Q: The target is a DUF4304 domain-containing protein from Betaproteobacteria, or possibly one domain of it: MADALLHEISRTLWPFLKNEGFTKVTSRKFVRQKNDVFQQLWVDANGSGGQKRTCVVLCASLPFGPVNGYMDPHGFRIANGRAWNMTTPDSAADCMLQVVEALRSHELNKLDAISSVEKLLGLLEPLANRNWHSTYSVLHQKWLAKHPEALALERAHRAKLKLA

The starting design is a 79-residue minibinder: SLDKNVDKLFKVLLKYYLESDDDDDDETAARKMAELVAEEKAKGNIEFVKFMVKLAEERKDEHEFMKLFLEILDEILNS

A model of the two together, with the target as the first chain:
Amino acid sequence: MADALLHEISRTLWPFLKNEGFTKVTSRKFVRQKNDVFQQLWVDANGSGGQKRTCVVLCASLPFGPVNGYMDPHGFRIANGRAWNMTTPDSAADCMLQVVEALRSHELNKLDAISSVEKLLGLLEPLANRNWHSTYSVLHQKWLAKHPEALALERAHRAKLKLA
Amino acid sequence: SLDKNVDKLFKVLLKYYLESDDDDDDETAARKMAELVAEEKAKGNIEFVKFMVKLAEERKDEHEFMKLFLEILDEILNS
């Protein structure tokens, strides 16, 4: 079936996300702002290995990002990293209902729990070494002080995510 | 100084956001970042390059992007 996944995203996932205040970035990527951070959800259909599976990824990104994936932010695959088979209309419909229920019941709350600048920086602290610690501190302070280059970076980040 | 390196980091990150594609895999994204950092070396910003290498070295064993960035940057600078 050509694109059973995209059809089901449009039919089931997107209406739920729209009701939760997300906007579209692409047909597979959605964003909303919570506090000063950008919450992102994307449907990763490439999977691993020779058989493609679908994962649903949540992350929150810092406005002044030292990147990690683009070199930042902390993200996670919902449902404990589950890879779904969404290659047929019936399987996509069934799996997407499970995705929505996971998001509704706990995964969005888990994302909200890390969705502030201070919470994200606190998650990075045990992973950071001395140069990253000092770098995060300076980046954060310059952003708080509204340095023009920090504000320009935040504007570029928002434009990338199609946010106002 | 760290303050100067962070100012440069903001500029490099801004350019990276403008040039990157959300669909880039880690290797493609790391190459784009390495090319931007290599451009800074060509401008004479040696201390910034050392700063970026130091940051990446700290995370390369835990983060595929950082490992790829270092490998690609080395390739570019030694070609």
């Amino acid at each position: 079936m050509a694109d059973a996944l995209l059809h089901e995203i449009s039919r089931t996932l997107w209406p739920f996300l729209k009701n939760e205040g997300f906007t579209k970035v692409t047909s597979r990527k959605f964003v909303r702002q919570k506090n000063d951070v950008f919450q992102q959800l994307w449907v990763d259909a490439n999977g691993s290995g020779g058989q493609k599976r679908t994962c649903v990824v949540l992350c929150a990104s810092l406005p002044f990002g030292p990147v990690n994936g683009y070199m930042d932010p902390h993200g996670f695959r919902i449902a404990n990293g589950r890879a779904w088979n969404m290659t047929t209309p019936d399987s996509a419909a069934d799996c997407m209902l499970q995705v929505v229920e996971a998001l509704r019941s706990h995964e969005l709350n888990k994302l909200d729990a890390i969705s502030s600048v201070e919470k994200l920086l606190g998650l990075l602290e045990p992973l950071a070494n001395r140069n990253w610690h000092s770098t995060y501190s300076v980046l954060h302070q310059k952003w708080l002080a509204k340095h023009p280059e920090a504000l320009a970076l935040e504007r570029a980040h928002r434009a990338k995510l199609k946010l106002a | 100084s760290l303050d100067k390196n962070v100012d440069k980091l903001f500029k490099v990150l801004l350019k990276y956001y403008l040039e990157s594609d959300d669909d880039d895999d880690d290797e493609t994204a790391a190459r784009k970042m390495a090319e931007l950092v290599a451009e800074e070396k060509a401008k004479g910003n040696i201390e910034f390059v050392k700063f970026m290498v130091k940051l990446a070295e700290e995370r390369k064993d835990e983060h595929e992007f950082m490992k790829l960035f270092l490998e690609i940057l080395d390739e570019i600078l030694n070609s």

What site does it occupy?

A: A mostly helical surface of the target. Nonpolar V138, L139 and L153 lie beside charged K142 and E149, and the binder's first helix runs across them. Its third helix meets the target's N131 and W132, while its fourth reaches a target loop carrying Y70 and M71. Nothing here is measured; all structures and effects on binding are computed predictions.

Q: The first trial changes the binder by L2T+F10K. True or false: predicted binding gets weaker.

A: True, much weaker. Both positions are in the first helix. L2 rests against the target's S134 and V138, while F10 nestles among L139, K142, E149, A150 and L153. The variant cannot be placed reliably, so its contacts are unknown. Trading an aromatic ring for a positive charge near the target's K142 looks costly, but the two substitutions are not tested separately.

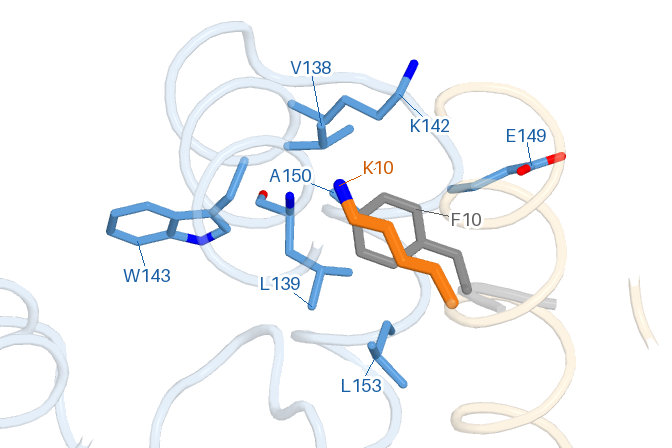
F10K is overlaid on the earlier pose near target L139, K142 and L153, with the old side chain gray, the new one orange and target residues blue. Only one of the repeated predictions is pictured each time, with dashes for its possible hydrogen bonds; the text counts only contacts that most of the models share.

Q: Would D7E help or hurt the interaction?

A: Hurt, and badly, according to the prediction. D7, in the binder's first helix, forms a salt bridge with the target's K142 while sitting near the like charge of E149. Glutamate keeps the charge, yet no dependable pose emerges. Its extra length may upset the balance between attraction and repulsion.

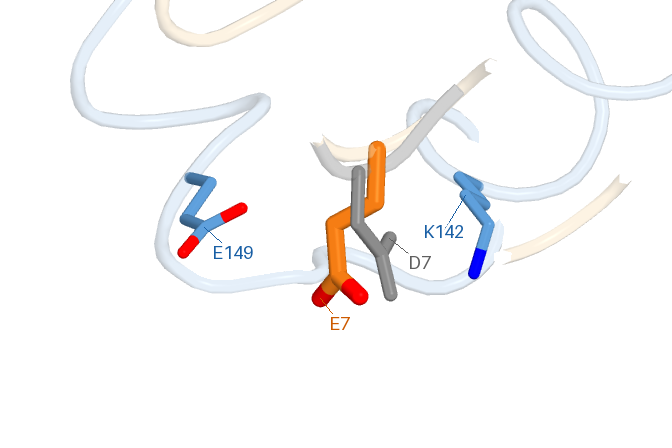
D7E is overlaid on the earlier pose beside target K142 and E149.

Q: Would the Y16M variant be a stronger or a weaker candidate?

A: Far weaker in predicted binding. The binder's Y16, further along the first helix, leans against the target's Y70. With methionine, the binder's placement becomes uncertain. A flexible chain may be a poor replacement for a flat ring against this loop.

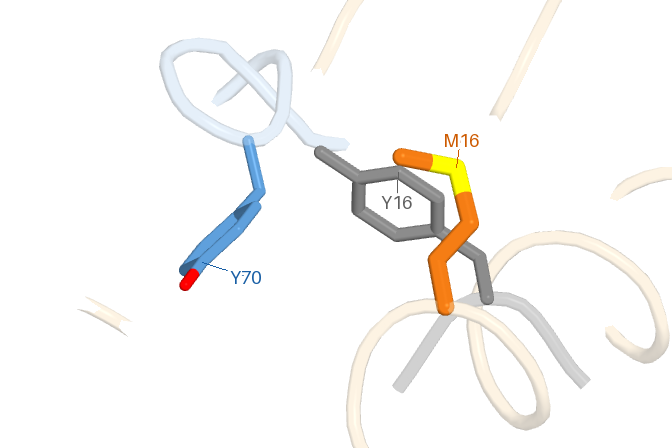
Y16M is overlaid on the earlier pose next to target Y70.

Q: True or false: H63T weakens the modelled binding.

A: True, by a wide margin. Neither histidine nor threonine holds a steady target contact from this binder loop. Elsewhere, the binder's E62 gains a salt bridge with the target's R130, and its E58 loses contact with the target's N129. These changes do not explain so large a drop.

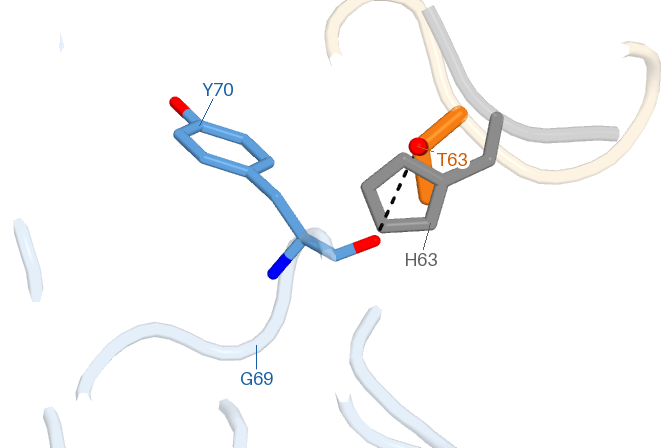
H63T appears near target G69 and Y70, with the old binder overlaid on the new pose.

Q: Does L13Q help or hurt?

A: It is predicted to hurt a great deal. L13, in the first helix, lies against the target's L153. Glutamine only grazes the target's P66 and M71, the pose shifts, and the binder's E58 no longer rests on the target's W132. The binder's D7 also moves away from the target's E149, but the result is still a loss. A nonpolar side chain at 13 probably helps seat the helix.

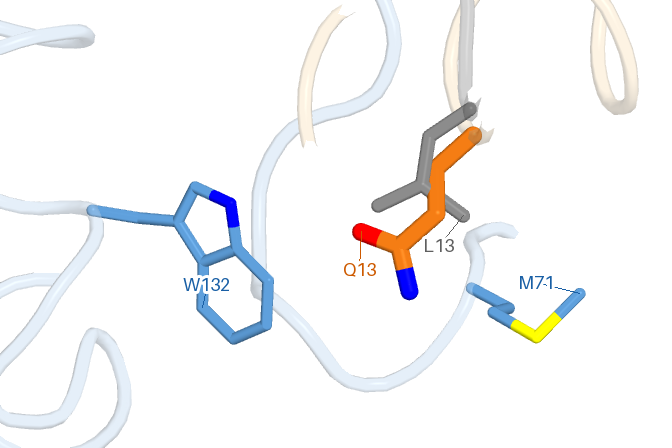
L13Q appears near target M71 and W132, with the old binder overlaid on the new pose.

Q: Is Y16M+L55V a stronger or a weaker candidate?

A: Much weaker, the prediction suggests. Binder Y16 normally touches the target's Y70. L55, in the third helix, touches the target's N131 and W132, and its backbone hydrogen-bonds to W132. The variant has no trustworthy pose. Since Y16M alone is already very damaging, this says little about valine.

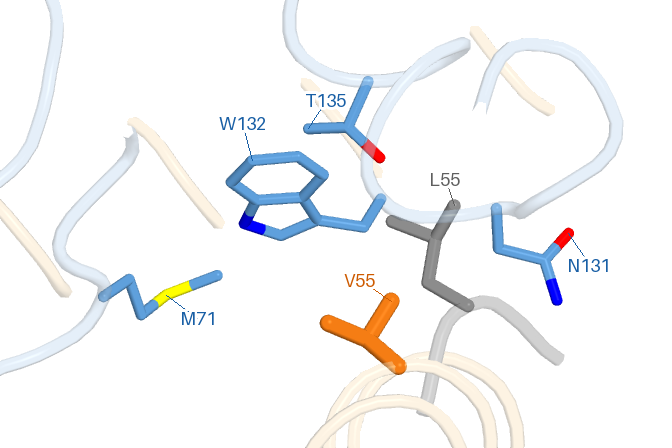
L55V is shown with target M71, N131, W132 and T135.

Q: True or false: Y17T makes a weaker binder.

A: False, it is predicted to bind more strongly. Y17, in the first helix, contacts the target's V67, L153, A156 and H157. Threonine keeps A156, H157 and the backbone hydrogen bond to the target's K160, while the binder's L13 gains contact with the target's P66. The smaller side chain may let the helix settle against that loop. Y17T is carried forward, and this variant replaces the start as the running best.

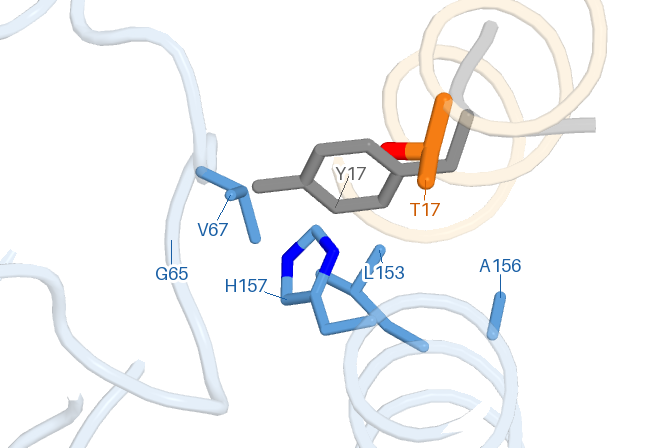
Y17T is shown with target V67, L153, A156 and H157.

Q: Would adding L9V+E58L help or hurt?

A: Hurt severely, as modelled. In the first helix, L9 rests on the target's L139, whereas valine only brushes it and T135. In the third, E58 hydrogen-bonds to the target's backbone at R130, N131 and W132, and to the N131 side chain. Leucine cannot make those bonds and touches the target's L127 instead. The binder's K54 and L55 also lose contact with N131, and gains elsewhere do not compensate. The lost hydrogen bonds are a plausible cause, though neither substitution is isolated.

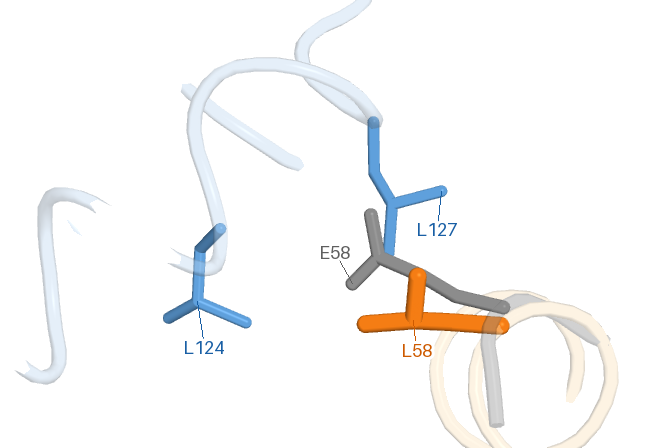
E58L appears near target L124 and L127, with the old binder overlaid on the new pose.

Q: Would L2Y be a stronger or a weaker candidate?

A: Far weaker, by prediction. Tyrosine keeps leucine's contacts with the target's S134 and V138 and adds hydrogen bonds to S134 and T135. However, the binder's D3 loses its salt bridge with the target's K142, and its F51 leaves the target's T135. Fitting the larger ring may pull other parts of the interface out of place.

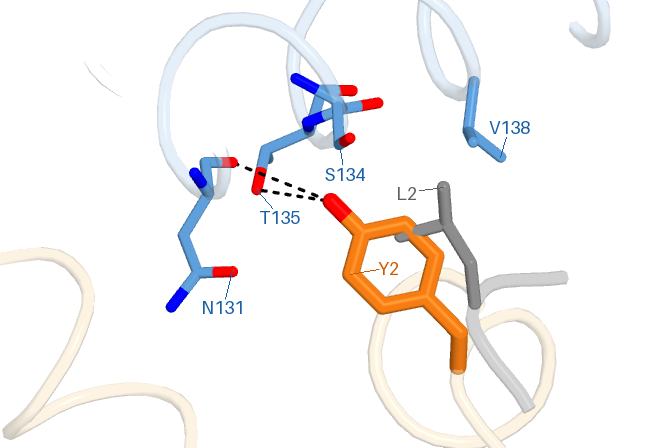
L2Y is shown with target S134, T135 and V138.

Q: True or false: L2H weakens binding.

A: True, expected binding falls, though less than with tyrosine. Histidine touches the target's T135 in place of S134 and V138, and the binder's T17 gains the target's V67. Leucine seems to suit the surface around V138 better than either of these more polar rings.

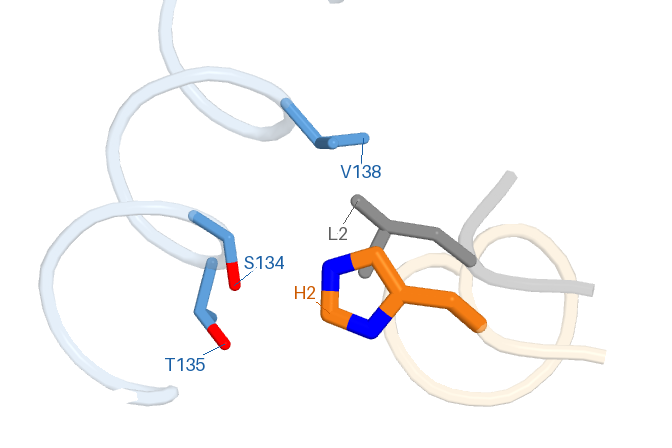
L2H is shown with target S134, T135 and V138.

Q: Would L55K help or hurt?

A: Hurt, the prediction says. In the running best, L55 touches the target's N131, W132 and T135. Lysine stays against N131 and W132 and adds hydrogen bonds to the N131 backbone and T135. Meanwhile, binder L14, T17 and F51 lose contact with target L153, H157 and T135, respectively. The new bonds may not repay the lost packing and the cost of partly burying a charge.

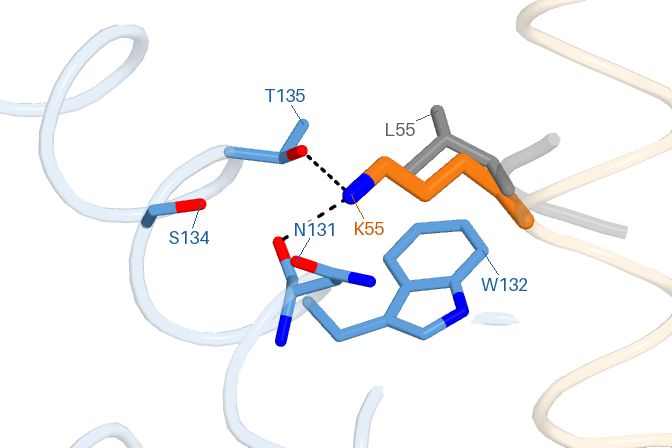
L55K is shown with target N131, W132 and T135.

Q: Does D22P+H63D give a stronger or a weaker candidate?

A: Stronger, it seems from the prediction. Both positions lie in binder loops. D22 has a salt bridge with the target's K29. Proline gives that up, but fits against the target's V25, T26 and K160 and makes a backbone hydrogen bond to K29. H63, which in the running best hydrogen-bonds to the backbone of the target's Y70, becomes an aspartate that just skims D72. The binder's first helix adjusts too, with Y16 reaching the target's P66 and L18 taking over T17's backbone bond to K160.

Proline may stiffen its loop while adding nonpolar contact, but neither substitution can be credited alone. Both join Y17T in the running best.

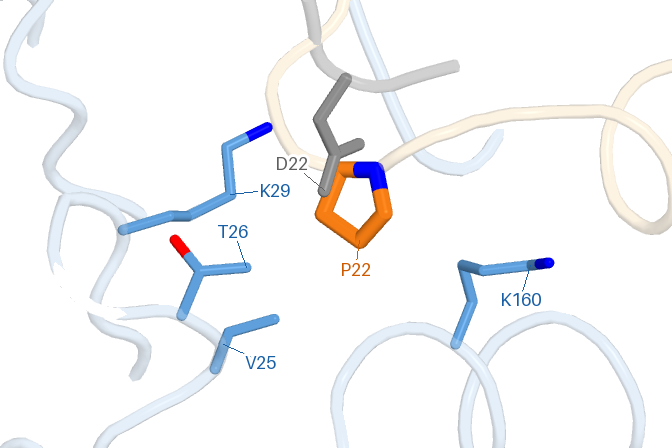
D22P is shown with target V25, T26, K29 and K160.

Q: True or false: D26I+R59Q makes a weaker binder.

A: False; its computed binding barely shifts. D26, in the second helix, has no steady target contact, whereas isoleucine reaches the target's Y70. R59, in the third, touches the target's P73 and W132 and hydrogen-bonds to N129 and the P73 backbone. Glutamine keeps only W132. The binder's M33 and M52 also lose Y70. Gains and losses may cancel, and the running best is unchanged.

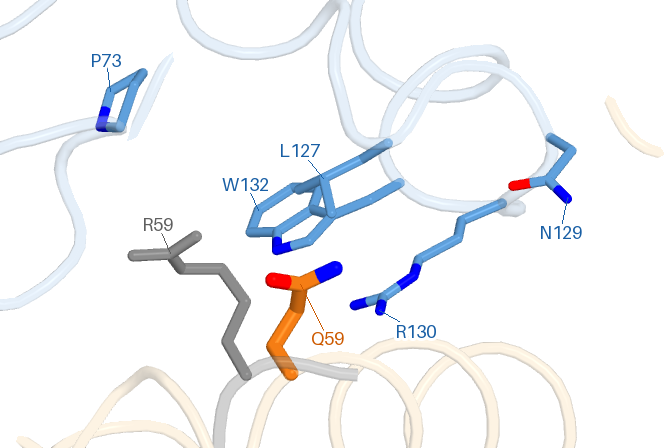
R59Q is shown with target P73, N129 and W132.

Q: Would D7H+L9Y help or hurt?

A: Hurt greatly, in the modelled interaction. Histidine removes the negative charge that pairs with the target's K142, and tyrosine puts a bulky ring where L9 fits against the target's M71 and L139. The variant cannot be positioned with confidence. Either substitution could be responsible, or both.

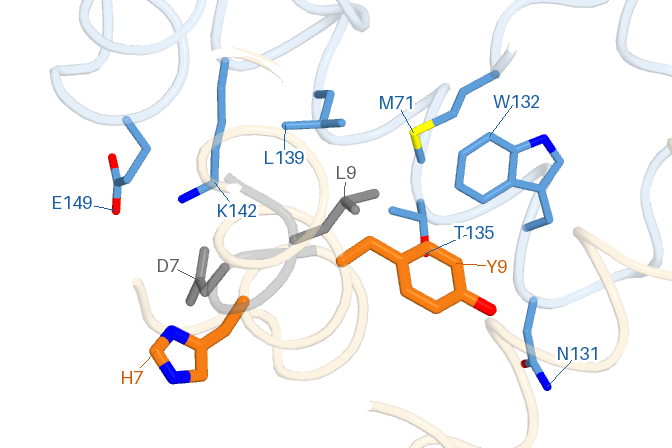
D7H+L9Y is shown with target M71, L139, K142 and E149.

Q: Would L14R+L55M be a stronger or a weaker candidate?

A: Much weaker, as predicted. L14, in the first helix, covers the target's small A152, while L55 sits against N131, W132 and T135. No reliable pose shows what the replacements do. A long, charged arginine seems ill suited to an alanine surface, but methionine may contribute to the loss.

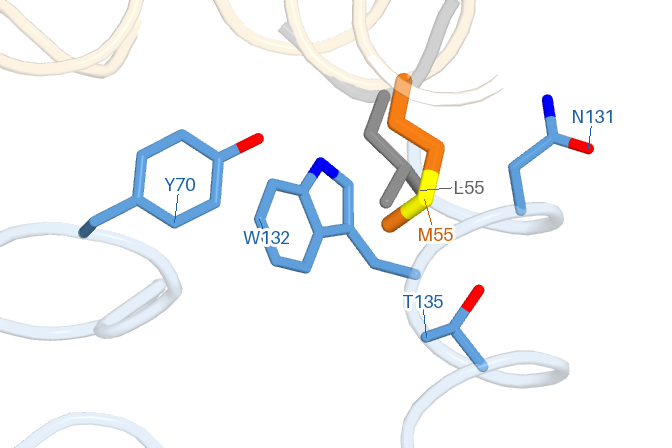
L55M is overlaid on the earlier pose near target N131, W132 and T135.

Q: Which design is best overall?

A: The one carrying Y17T+D22P+H63D. Its predicted binding is far better than the start's, and its interface is modelled with confidence.

Its sequence is: SLDKNVDKLFKVLLKYTLESDPDDDDETAARKMAELVAEEKAKGNIEFVKFMVKLAEERKDEDEFMKLFLEILDEILNS

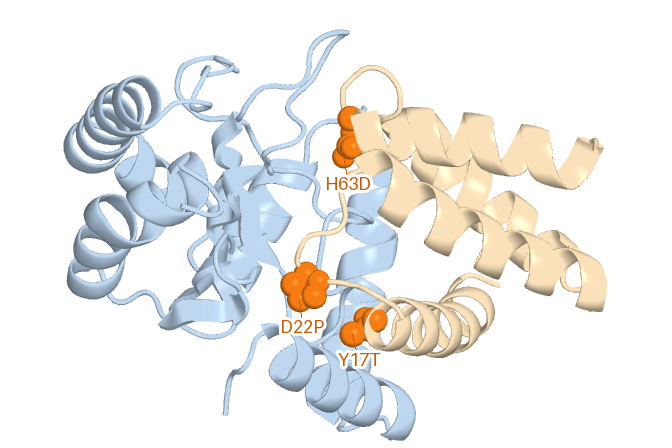
The whole complex shows the target in pale blue and the binder in pale orange, with the Y17T, D22P and H63D side chains as orange spheres.

Q: What does this target want from a binder?

A: The predictions favor a nonpolar face on the binder's first helix, made of L2, V6, L9, F10, L13 and L14, over the target's V138, L139, A152 and L153. Alongside it, binder D3 and D7 pair with target K142, and binder K11 with target E149. They also favor tyrosine over methionine at binder position 16, the smaller threonine at 17, and proline at 22 together with aspartate at 63.

In the binder's third helix, they favor nonpolar L55 against the target's W132, and a glutamate at 58 that can hydrogen-bond to the target's backbone from R130 to W132. Binder M33, M52, F65, M66 and F69 surround the target's Y70, though no trial varies them.

They argue against polar or charged replacements on the nonpolar face or at 55, polar rings at 2, a longer acid at 7 and threonine at 63. Extra hydrogen bonds bring no predicted benefit in the variants that give up existing packing or a salt bridge to make them at positions 2 and 55.